The target here is parvalbumin, a small calcium-binding protein of the EF-hand family, and the starting design is a 78-residue minibinder. Everything below, structures and outcomes alike, comes from computation; nothing was measured at the bench.

Target sequence: MSLTSILSAEAIENAVKDCQAPDSFCYKKFFQLCGLSQKTPQEVKDVFRIIDEDNSGFIEEAELKFFLQRFFPGARTLTEKEIKSLLTAADDDSDGRIGVDEFQTMVSS

Starting design: NARIRRVAAKLRAARRALRIVRRQQYNAVQDYLRQNGGDGNYDYEVVMRIADRFKRRKRGYRARIRRLRRLLRRLRAQ

Predicted complex (target, then binder):
């Protein structure tokens, strides 16, 4: 299953383009622009499985700087400020990882 | 402790290798984008196929990093 079977390539490209400037990434806006916030819970889970490159069930803190590259491989890395924003949104587990449930919460927030 | 230092050195090397692979992926995608114009004339599926060329190496180094981190934590707890 490919990412473009769920999200349009154009929407992904627009979302990444919108946050090309450092510190301009906002996860709520990104998910709205790429179309993920309009998807069903199952579709959101399917996207998570696709972007989880290691099939580990988690996106670890050390990998969060590459978040945009999971959608568009040529995208920039996130700044430390943007990484902290993602971790704060992903929740109180404080384990430095984003699982599928935390991802669902971030998308619907 | 000599063993702790050796494992830490291997961990640093694995992290460096992963950064190099990610830079190679970024550069390969950017080369494609330059060759195909800046006006949105690129094909997203080609971008994804280029990235797939690096997938196995990235996964390998990530697994090695995880193993080395666990080992180092164990050695330091002794």
């Amino acid at each position: 299953m490919s990412l473009t079977s769920i999200l349009s390539a154009e929407a992904i490209e627009n979302a990444v383009k919108d946050c090309q400037a450092p510190d301009s990434f906002c996860y709520k806006k990104f998910f709205q622009l790429c179309g993920l916030s309009q998807k069903t819970p199952q579709e959101v889970k399917d996207v998570f499985r696709i972007i989880d490159e290691d099939n580990s069930g988690f996106i670890e803190e050390a990998e969060l700087k590459f978040f945009l590259q999971r959608f568009f491989p040529g995208a920039r890395t996130l700044t430390e400020k943007e990484i902290k924003s993602l971790l704060t949104a992903a929740d109180d587990d404080s384990d430095g990882r984003i699982g599928v449930d935390e991802f669902q919460t971030m998308v619907s927030s | 402790n000599a063993r702790i230092r050796r494992v830490a050195a291997k961990l640093r090397a694995a992290r460096r290798a992963l950064r190099i692979v990610r830079r190679q992926q970024y550069n390969a995608v950017q080369d494609y984008l330059r060759q195909n114009g800046g006006d949105g004339n690129y094909d997203y599926e080609v971008v994804m196929r280029i990235a797939d060329r690096f997938k196995r190496r990235k996964r390998g180094y990530r697994a090695r990093i995880r193993r080395l981190r666990r080992l180092l934590r164990r050695l330091r707890a002794q």

The starting design was two long helices joined by a short loop. In the modelled complex, its middle sat over a greasy strip of the target, F72, P73 and G74. Helix 1 reached this strip with Q25, Y26, V29, Q30 and L33, and helix 2 with Y44, V47, M48 and A51. Y44 went deepest, touching the target's T4, A9, I12 and F72 while its side chain hydrogen-bonded to the backbone of F71. Around the strip the contacts were mostly charged: the binder's R22, K58, R62 and R66 faced the target's acidic E53, D54 and E63, though R22 and R62 also sat near the target's R70, a like charge. Each mutant below was compared with the running best, which at the outset was this design.

The first mutant was A77R, near the end of helix 2. A77 had no steady contact with the target. Predicted binding was essentially unchanged, and the starting design stayed the running best. R77 found no steady partner either, so the added positive charge probably had nothing nearby to act on.

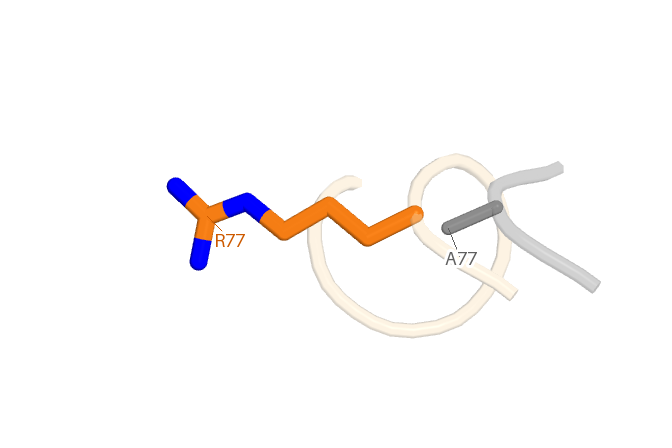
Close-up of A77R, with the old side chain in gray and the new one in orange; target residues are blue in these views, but none is close enough to be drawn here. These views use one predicted model apiece and draw its polar contacts as dashes; the discussion ignores those that don't recur across predictions.

R64I came next, also on helix 2, where R64 made no steady target contact. Predicted binding again came out about the same, so the mutation was not carried forward. I64 touched nothing on the target. The hydrogen bond between the binder's Y42 and the target's E13 disappeared from the model, and the contacts don't say why. The likely reading is that this side chain lies outside the interface.

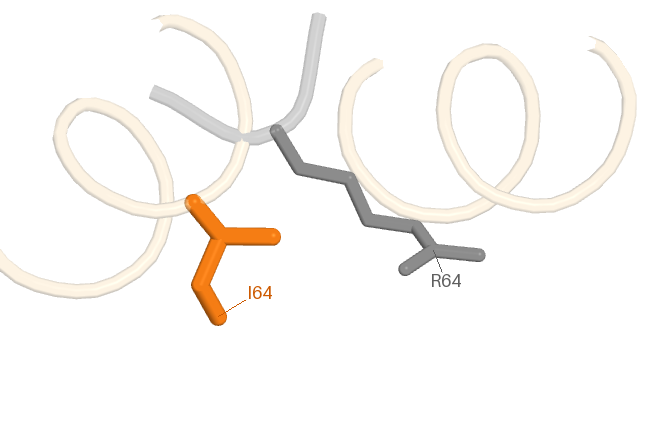
Close-up of R64I; no target residue is close enough to be drawn.

Y44I changed the start of helix 2. Y44 packed on the target's T4, A9, I12 and F72 and hydrogen-bonded to the backbone of F71. The mutant was predicted to bind less well, and the running best stood. The model no longer placed the complex with confidence, so there are no new contacts to trust. Isoleucine is greasy, but it lacks both the aromatic ring and the hydroxyl, which probably left this pocket poorly served.

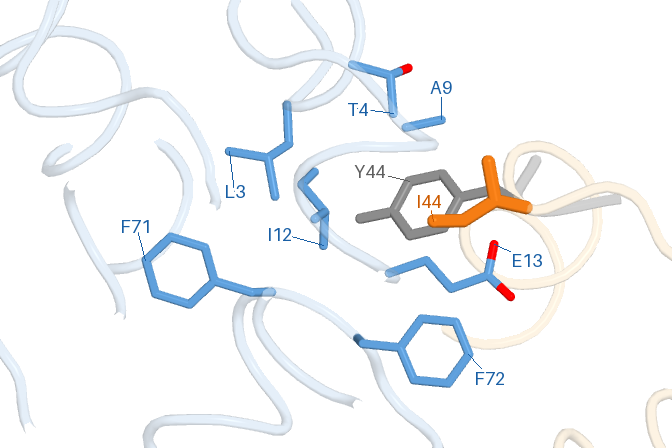
Close-up of Y44I, with the target's L3, T4, A9, I12, E13, F71 and F72.

D31N removed a negative charge from helix 1, at a residue with no steady contact to the target. Predicted binding did not noticeably move, and the running best was kept. N31 was just as far from any steady partner, which probably explains why the lost charge made little difference.

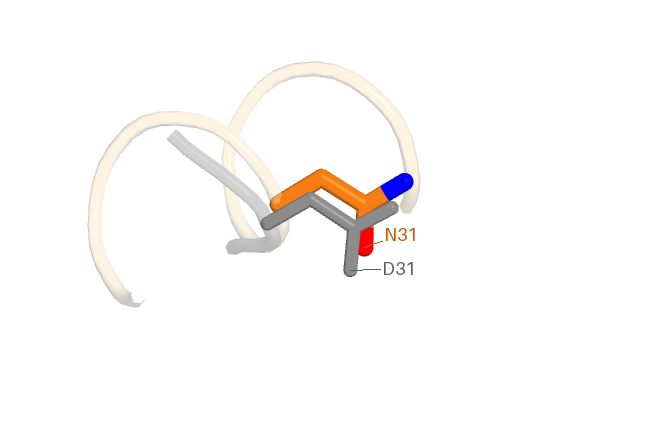
Close-up of D31N; no target residue is close enough to be drawn.

R22N/Q25Y altered two helix 1 positions together. R22 formed a salt bridge with the target's E63 and packed on F66, with the target's R70 close by as a like charge. Q25 packed on P73. The double mutant was predicted to weaken binding and was dropped. No reliable pose came back. Asparagine can't replace arginine's charge and tyrosine is much bulkier than glutamine, but the pair alone can't show which mutation did the harm.

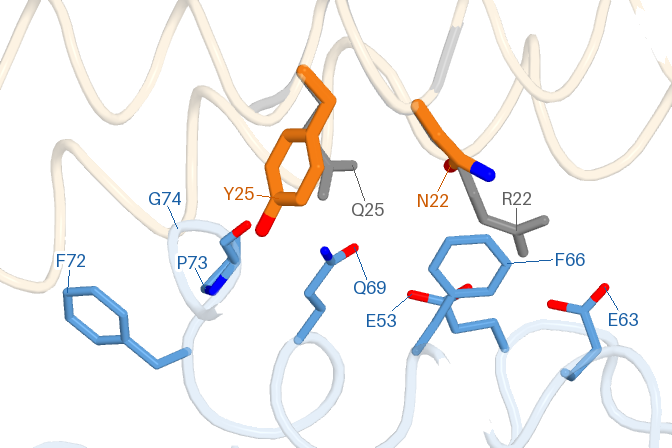
Close-up of R22N/Q25Y, with the variant laid onto the earlier design's pose, near the target's E53, E63, F66, Q69, F72, P73 and G74.

R66P acted on helix 2, where R66 held a salt bridge with the target's D54. Predicted binding was about level with the running best, which stayed in place. Proline has no charge, so that salt bridge went, leaving only glancing contact with D54 and N55. Elsewhere the binder's R15 picked up salt bridges with D54 and E60, and L18 packed on E53, while L33 lost F72, Y42 lost its hydrogen bond to E13 and R62 no longer packed on D54. Perhaps the gains and losses roughly cancelled.

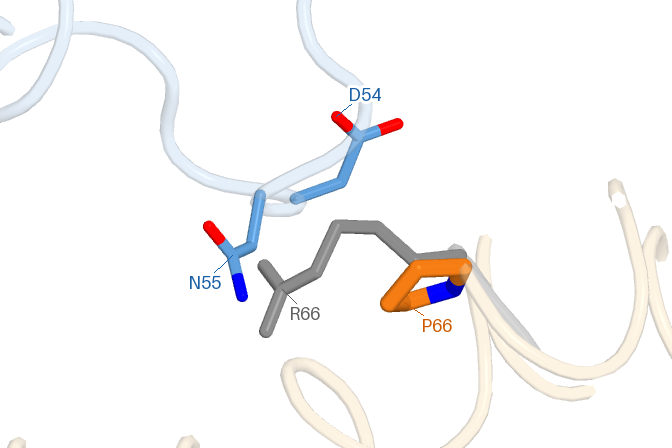
Close-up of R66P, with the old binder laid onto the new pose, near the target's D54 and N55.

L33M touched the greasy strip itself: L33, on helix 1, packed on the target's F72. This mutant too was predicted to bind about as well as the running best, and L33 was retained. M33 packed on F72 just as leucine had, although Y42 lost its hydrogen bond to E13. Both side chains are flexible, greasy and similar in size, which likely made the exchange nearly neutral.

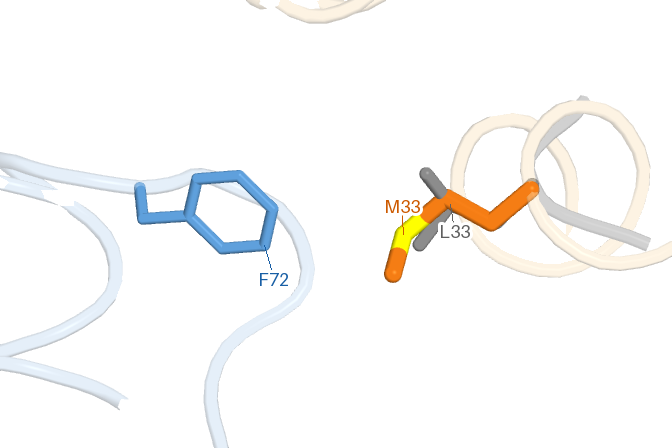
Close-up of L33M, with the target's F72.

R19D reversed a charge on helix 1, at a residue that had no steady contact with the target. Predicted binding improved, and R19D became the running best. D19 formed a salt bridge with the target's K65 and packed on F66. Around it, R15 gained a salt bridge with E60, R22 exchanged its bridge to E63 for one to E53, and Q25's side chain hydrogen-bonded to the backbone of P73; Y42 lost its bond to E13. The opposite charge facing K65 is the likeliest source of the gain.

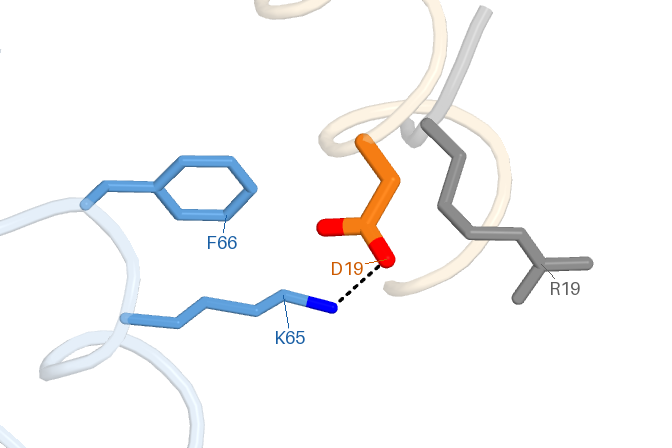
Close-up of R19D, with the target's K65 and F66.

Q25Y was then tried alone on the new running best. Q25 now packed on P73 and hydrogen-bonded to its backbone. Predicted binding was reduced by a large margin, so Q25 stayed. The model could not settle on a dependable pose. Tyrosine was probably too bulky for this spot, and the result shows that Q25Y was harmful without any change at position 22.

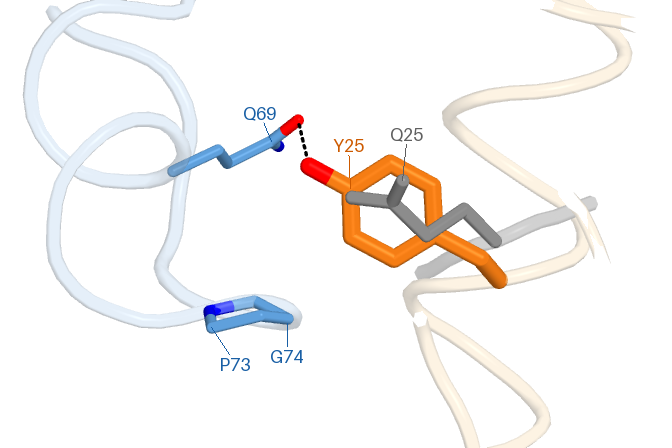
Close-up of Q25Y, with the target's Q69, P73 and G74.

A51I enlarged a small side chain on helix 2, where A51 packed against the target's P73. The mutant was predicted to bind far more weakly, and the running best was unchanged. Again the complex could not be placed reliably. Isoleucine is greasy, as alanine is, so size is the likelier problem: there may be little spare room between this helix and P73.

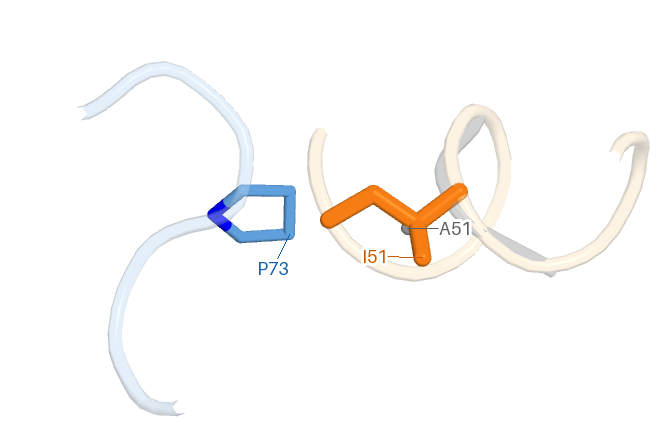
Close-up of A51I, with the variant laid onto the earlier design's pose, near the target's P73.

V29G went the other way in size, on helix 1, where V29 packed on the target's P73 and G74. This too sharply reduced predicted binding, and V29 was kept. No trustworthy arrangement of the complex emerged. Glycine has no side chain to cover P73 and G74, which probably left a hole in the greasy contact.

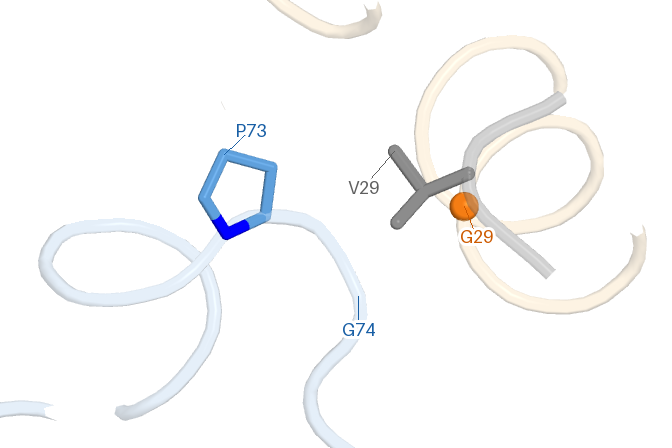
Close-up of V29G, with the target's P73 and G74.

Q30E replaced a neutral amide with an acid of nearly the same size. The side chain of Q30, on helix 1, hydrogen-bonded to the backbone of the target's G74. Predicted binding was reduced, and the running best carried on. E30 only grazed G74, without the hydrogen bond. Y42 regained its bond to E13, but R15 lost its salt bridge with E60 and Q25 its bond to the backbone of P73. Since size hardly changed, the added charge is the likely culprit.

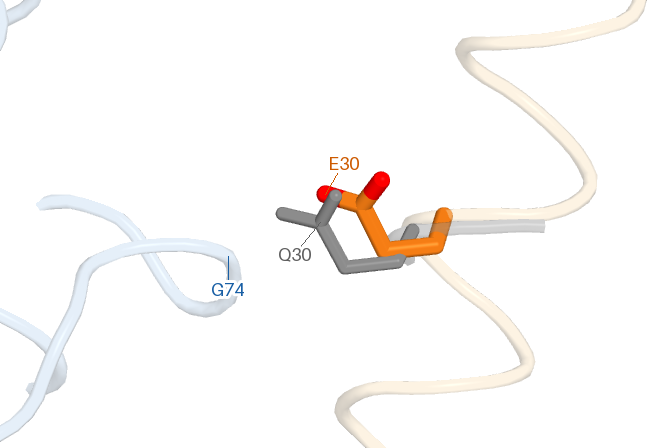
Close-up of Q30E, with the target's G74.

Y42M/A51I paired a loop mutation with one already seen. Y42 packed on the target's E13 and F72, and A51 on P73. The double mutant was predicted to bind much less well, and neither mutation was adopted. Its pose was too uncertain to read. A51I had done similar damage alone, probably through its bulk, so this says little about methionine at position 42.

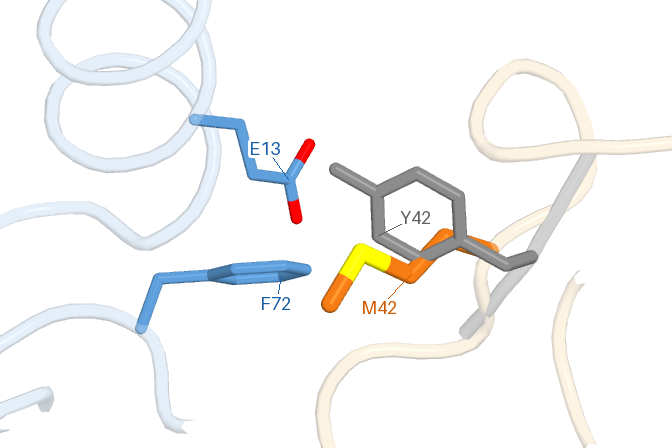
Close-up of the Y42M mutation, with the variant laid onto the earlier design's pose, near the target's E13 and F72.

D39G/R66N combined a loop residue that had no steady target contact with a helix 2 arginine. R66 packed on the target's D54 and S56 and formed a salt bridge with D54. The double mutant was predicted to strengthen binding and became the running best. G39 still touched nothing, while N66 hydrogen-bonded to D54 in place of the salt bridge. R15 now packed on A62 and R22 bridged E63 as well as E53, though the binder's R69 lost its contact with E60. The two mutations were never separated, so neither can claim the gain.

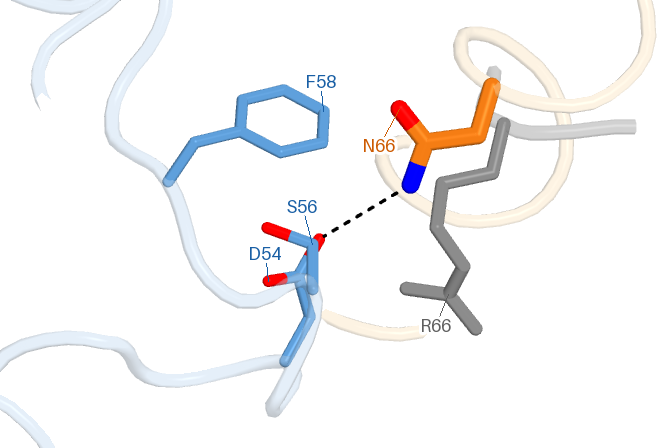
Close-up of the R66N mutation, with the target's D54, S56 and F58.

Q25N shortened the side chain at position 25, where Q25 packed on P73 and hydrogen-bonded to its backbone. Predicted binding fell heavily, and glutamine stayed. N25 barely reached P73 and made no hydrogen bond, and R15 lost its packing on A62. Asparagine has the same amide on a shorter side chain, so reach is the probable issue.

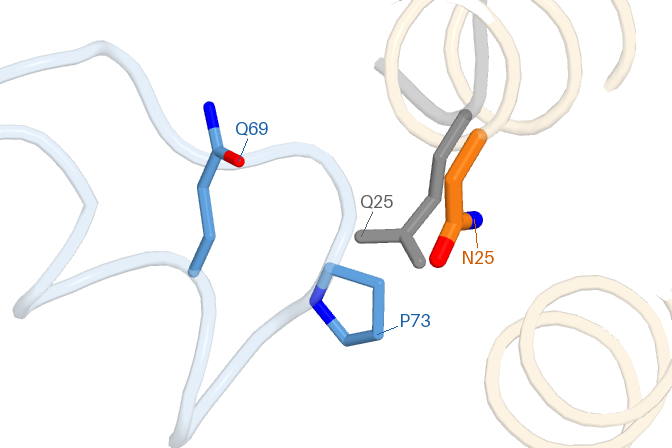
Close-up of Q25N, with the target's Q69 and P73.

L33Y put an aromatic ring where L33 had packed on the target's F72. The mutant was predicted to bind less well, and the running best kept its leucine. Y33 still packed on F72 and no other contact was clearly lost, so the contacts don't explain the drop.

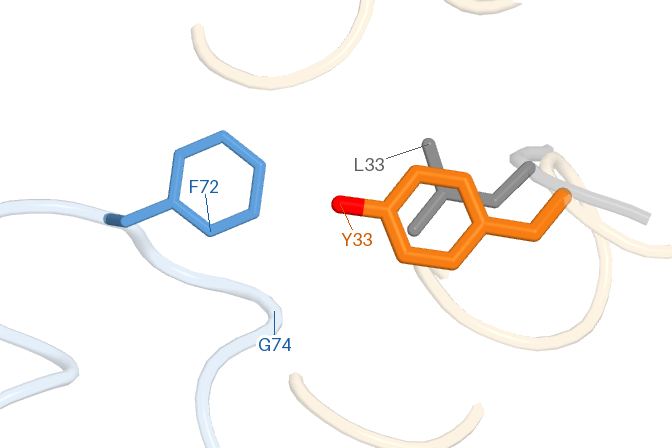
Close-up of L33Y, with the target's F72 and G74.

D19R/N66R restored arginine at two positions. D19 held its salt bridge with the target's K65 and packed on F66, with E63 nearby as a like charge; N66 hydrogen-bonded to D54. Predicted binding was reduced, and the running best stood. R66 recovered the salt bridge with D54, but R19 had no steady contact, R15 lost A62 and Q25 lost its bond to the backbone of P73. Losing the opposite charge near K65 probably hurt, though the pair doesn't show how much each mutation contributed.

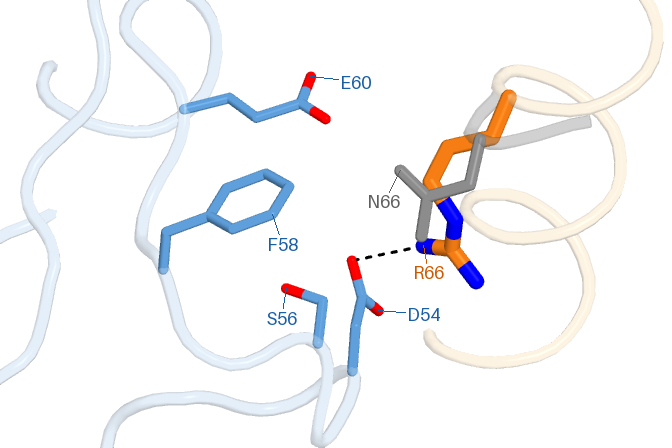
Close-up of the N66R mutation, with the target's D54, S56, F58 and E60.

D19R was also tested alone, from the same starting contacts at position 19. It too was predicted to weaken binding, and D19 was retained. R19 still packed on F66 but now sat near K65 as a like charge, and R15 and Q25 lost the same contacts as in the double mutant. Placing positive beside positive is the likely cost, and it arose here with N66 untouched.

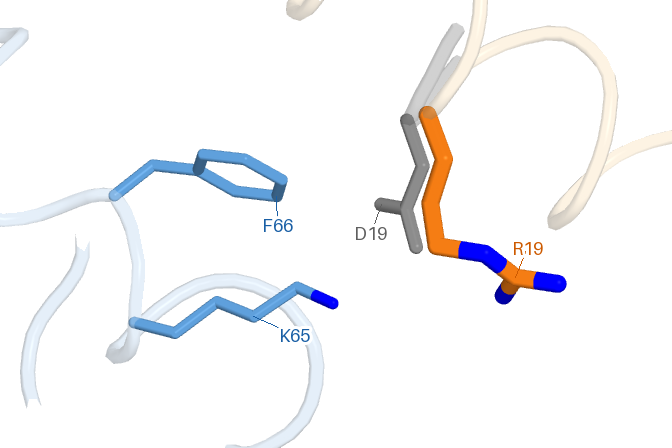
Close-up of D19R, with the target's K65 and F66.

R22W exchanged a charged helix 1 side chain for a large aromatic one. R22 had salt bridges with the target's E53 and E63 and packed on F66, but lay close to the like-charged R70. Predicted binding improved, and R22W became the running best. W22 packed on F66, Q69 and R70 and hydrogen-bonded to E63. Y26 gained Q69, K55 packed on E53, and R62 bridged E53 instead of D54; Q25 and N66 lost their hydrogen bonds. The broad ring, with no positive charge to set against R70, probably suited this patch better.

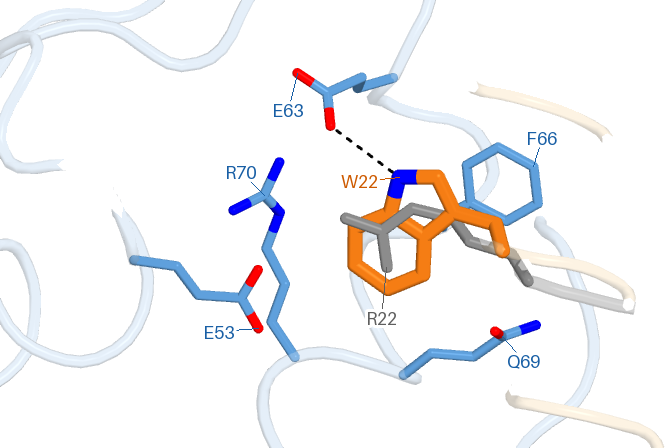
Close-up of R22W, with the target's E53, E63, F66, Q69 and R70.

That mutant was the best design overall, carrying R19D, R22W, D39G and R66N, and its predicted binding was far better than the starting design's.

Final design: NARIRRVAAKLRAARRALDIVWRQQYNAVQDYLRQNGGGGNYDYEVVMRIADRFKRRKRGYRARINRLRRLLRRLRAQ

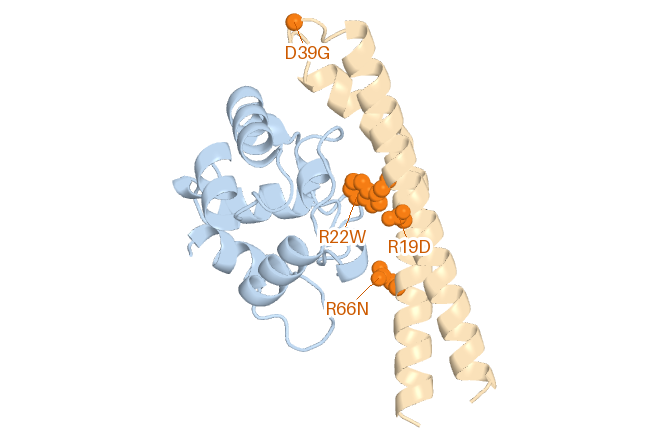
The whole final complex, with the target in pale blue, the binder in pale orange, and the side chains that differ from the start shown as orange spheres.

So what does this target want from a binder? The predictions favor a snug, mostly greasy core over F72, P73 and G74, with charges matched around it. Y44 should stay aromatic with its hydroxyl, since isoleucine, the only replacement tried, did worse. V29 needs a real side chain, and A51 should stay small. L33 suits a flexible greasy residue: methionine was about as good as leucine, while tyrosine was worse for reasons the contacts leave open.

Two helix 1 positions favor a neutral amide. At 25, glutamine beat both the shorter asparagine and the bulkier tyrosine; at 30, it beat glutamate. Closer to the charged rim, position 19 favors an acid facing K65, a preference supported by mutations in both directions. Position 22 favors a broad aromatic over F66, Q69 and R70. Basic residues such as R15, K58 and R62 match the acidic E53, E60 and E63, though none of them was mutated, so their worth is only inferred.

Some positions remain open. The benefit of D39G/R66N can't be divided, and Y42M was only tried alongside a damaging partner. Positions 31, 64 and 77 tolerated the one change each received, so they look like poor places to seek gains. The things to avoid are extra bulk against P73, lost side chains in the core, and positive charge next to K65.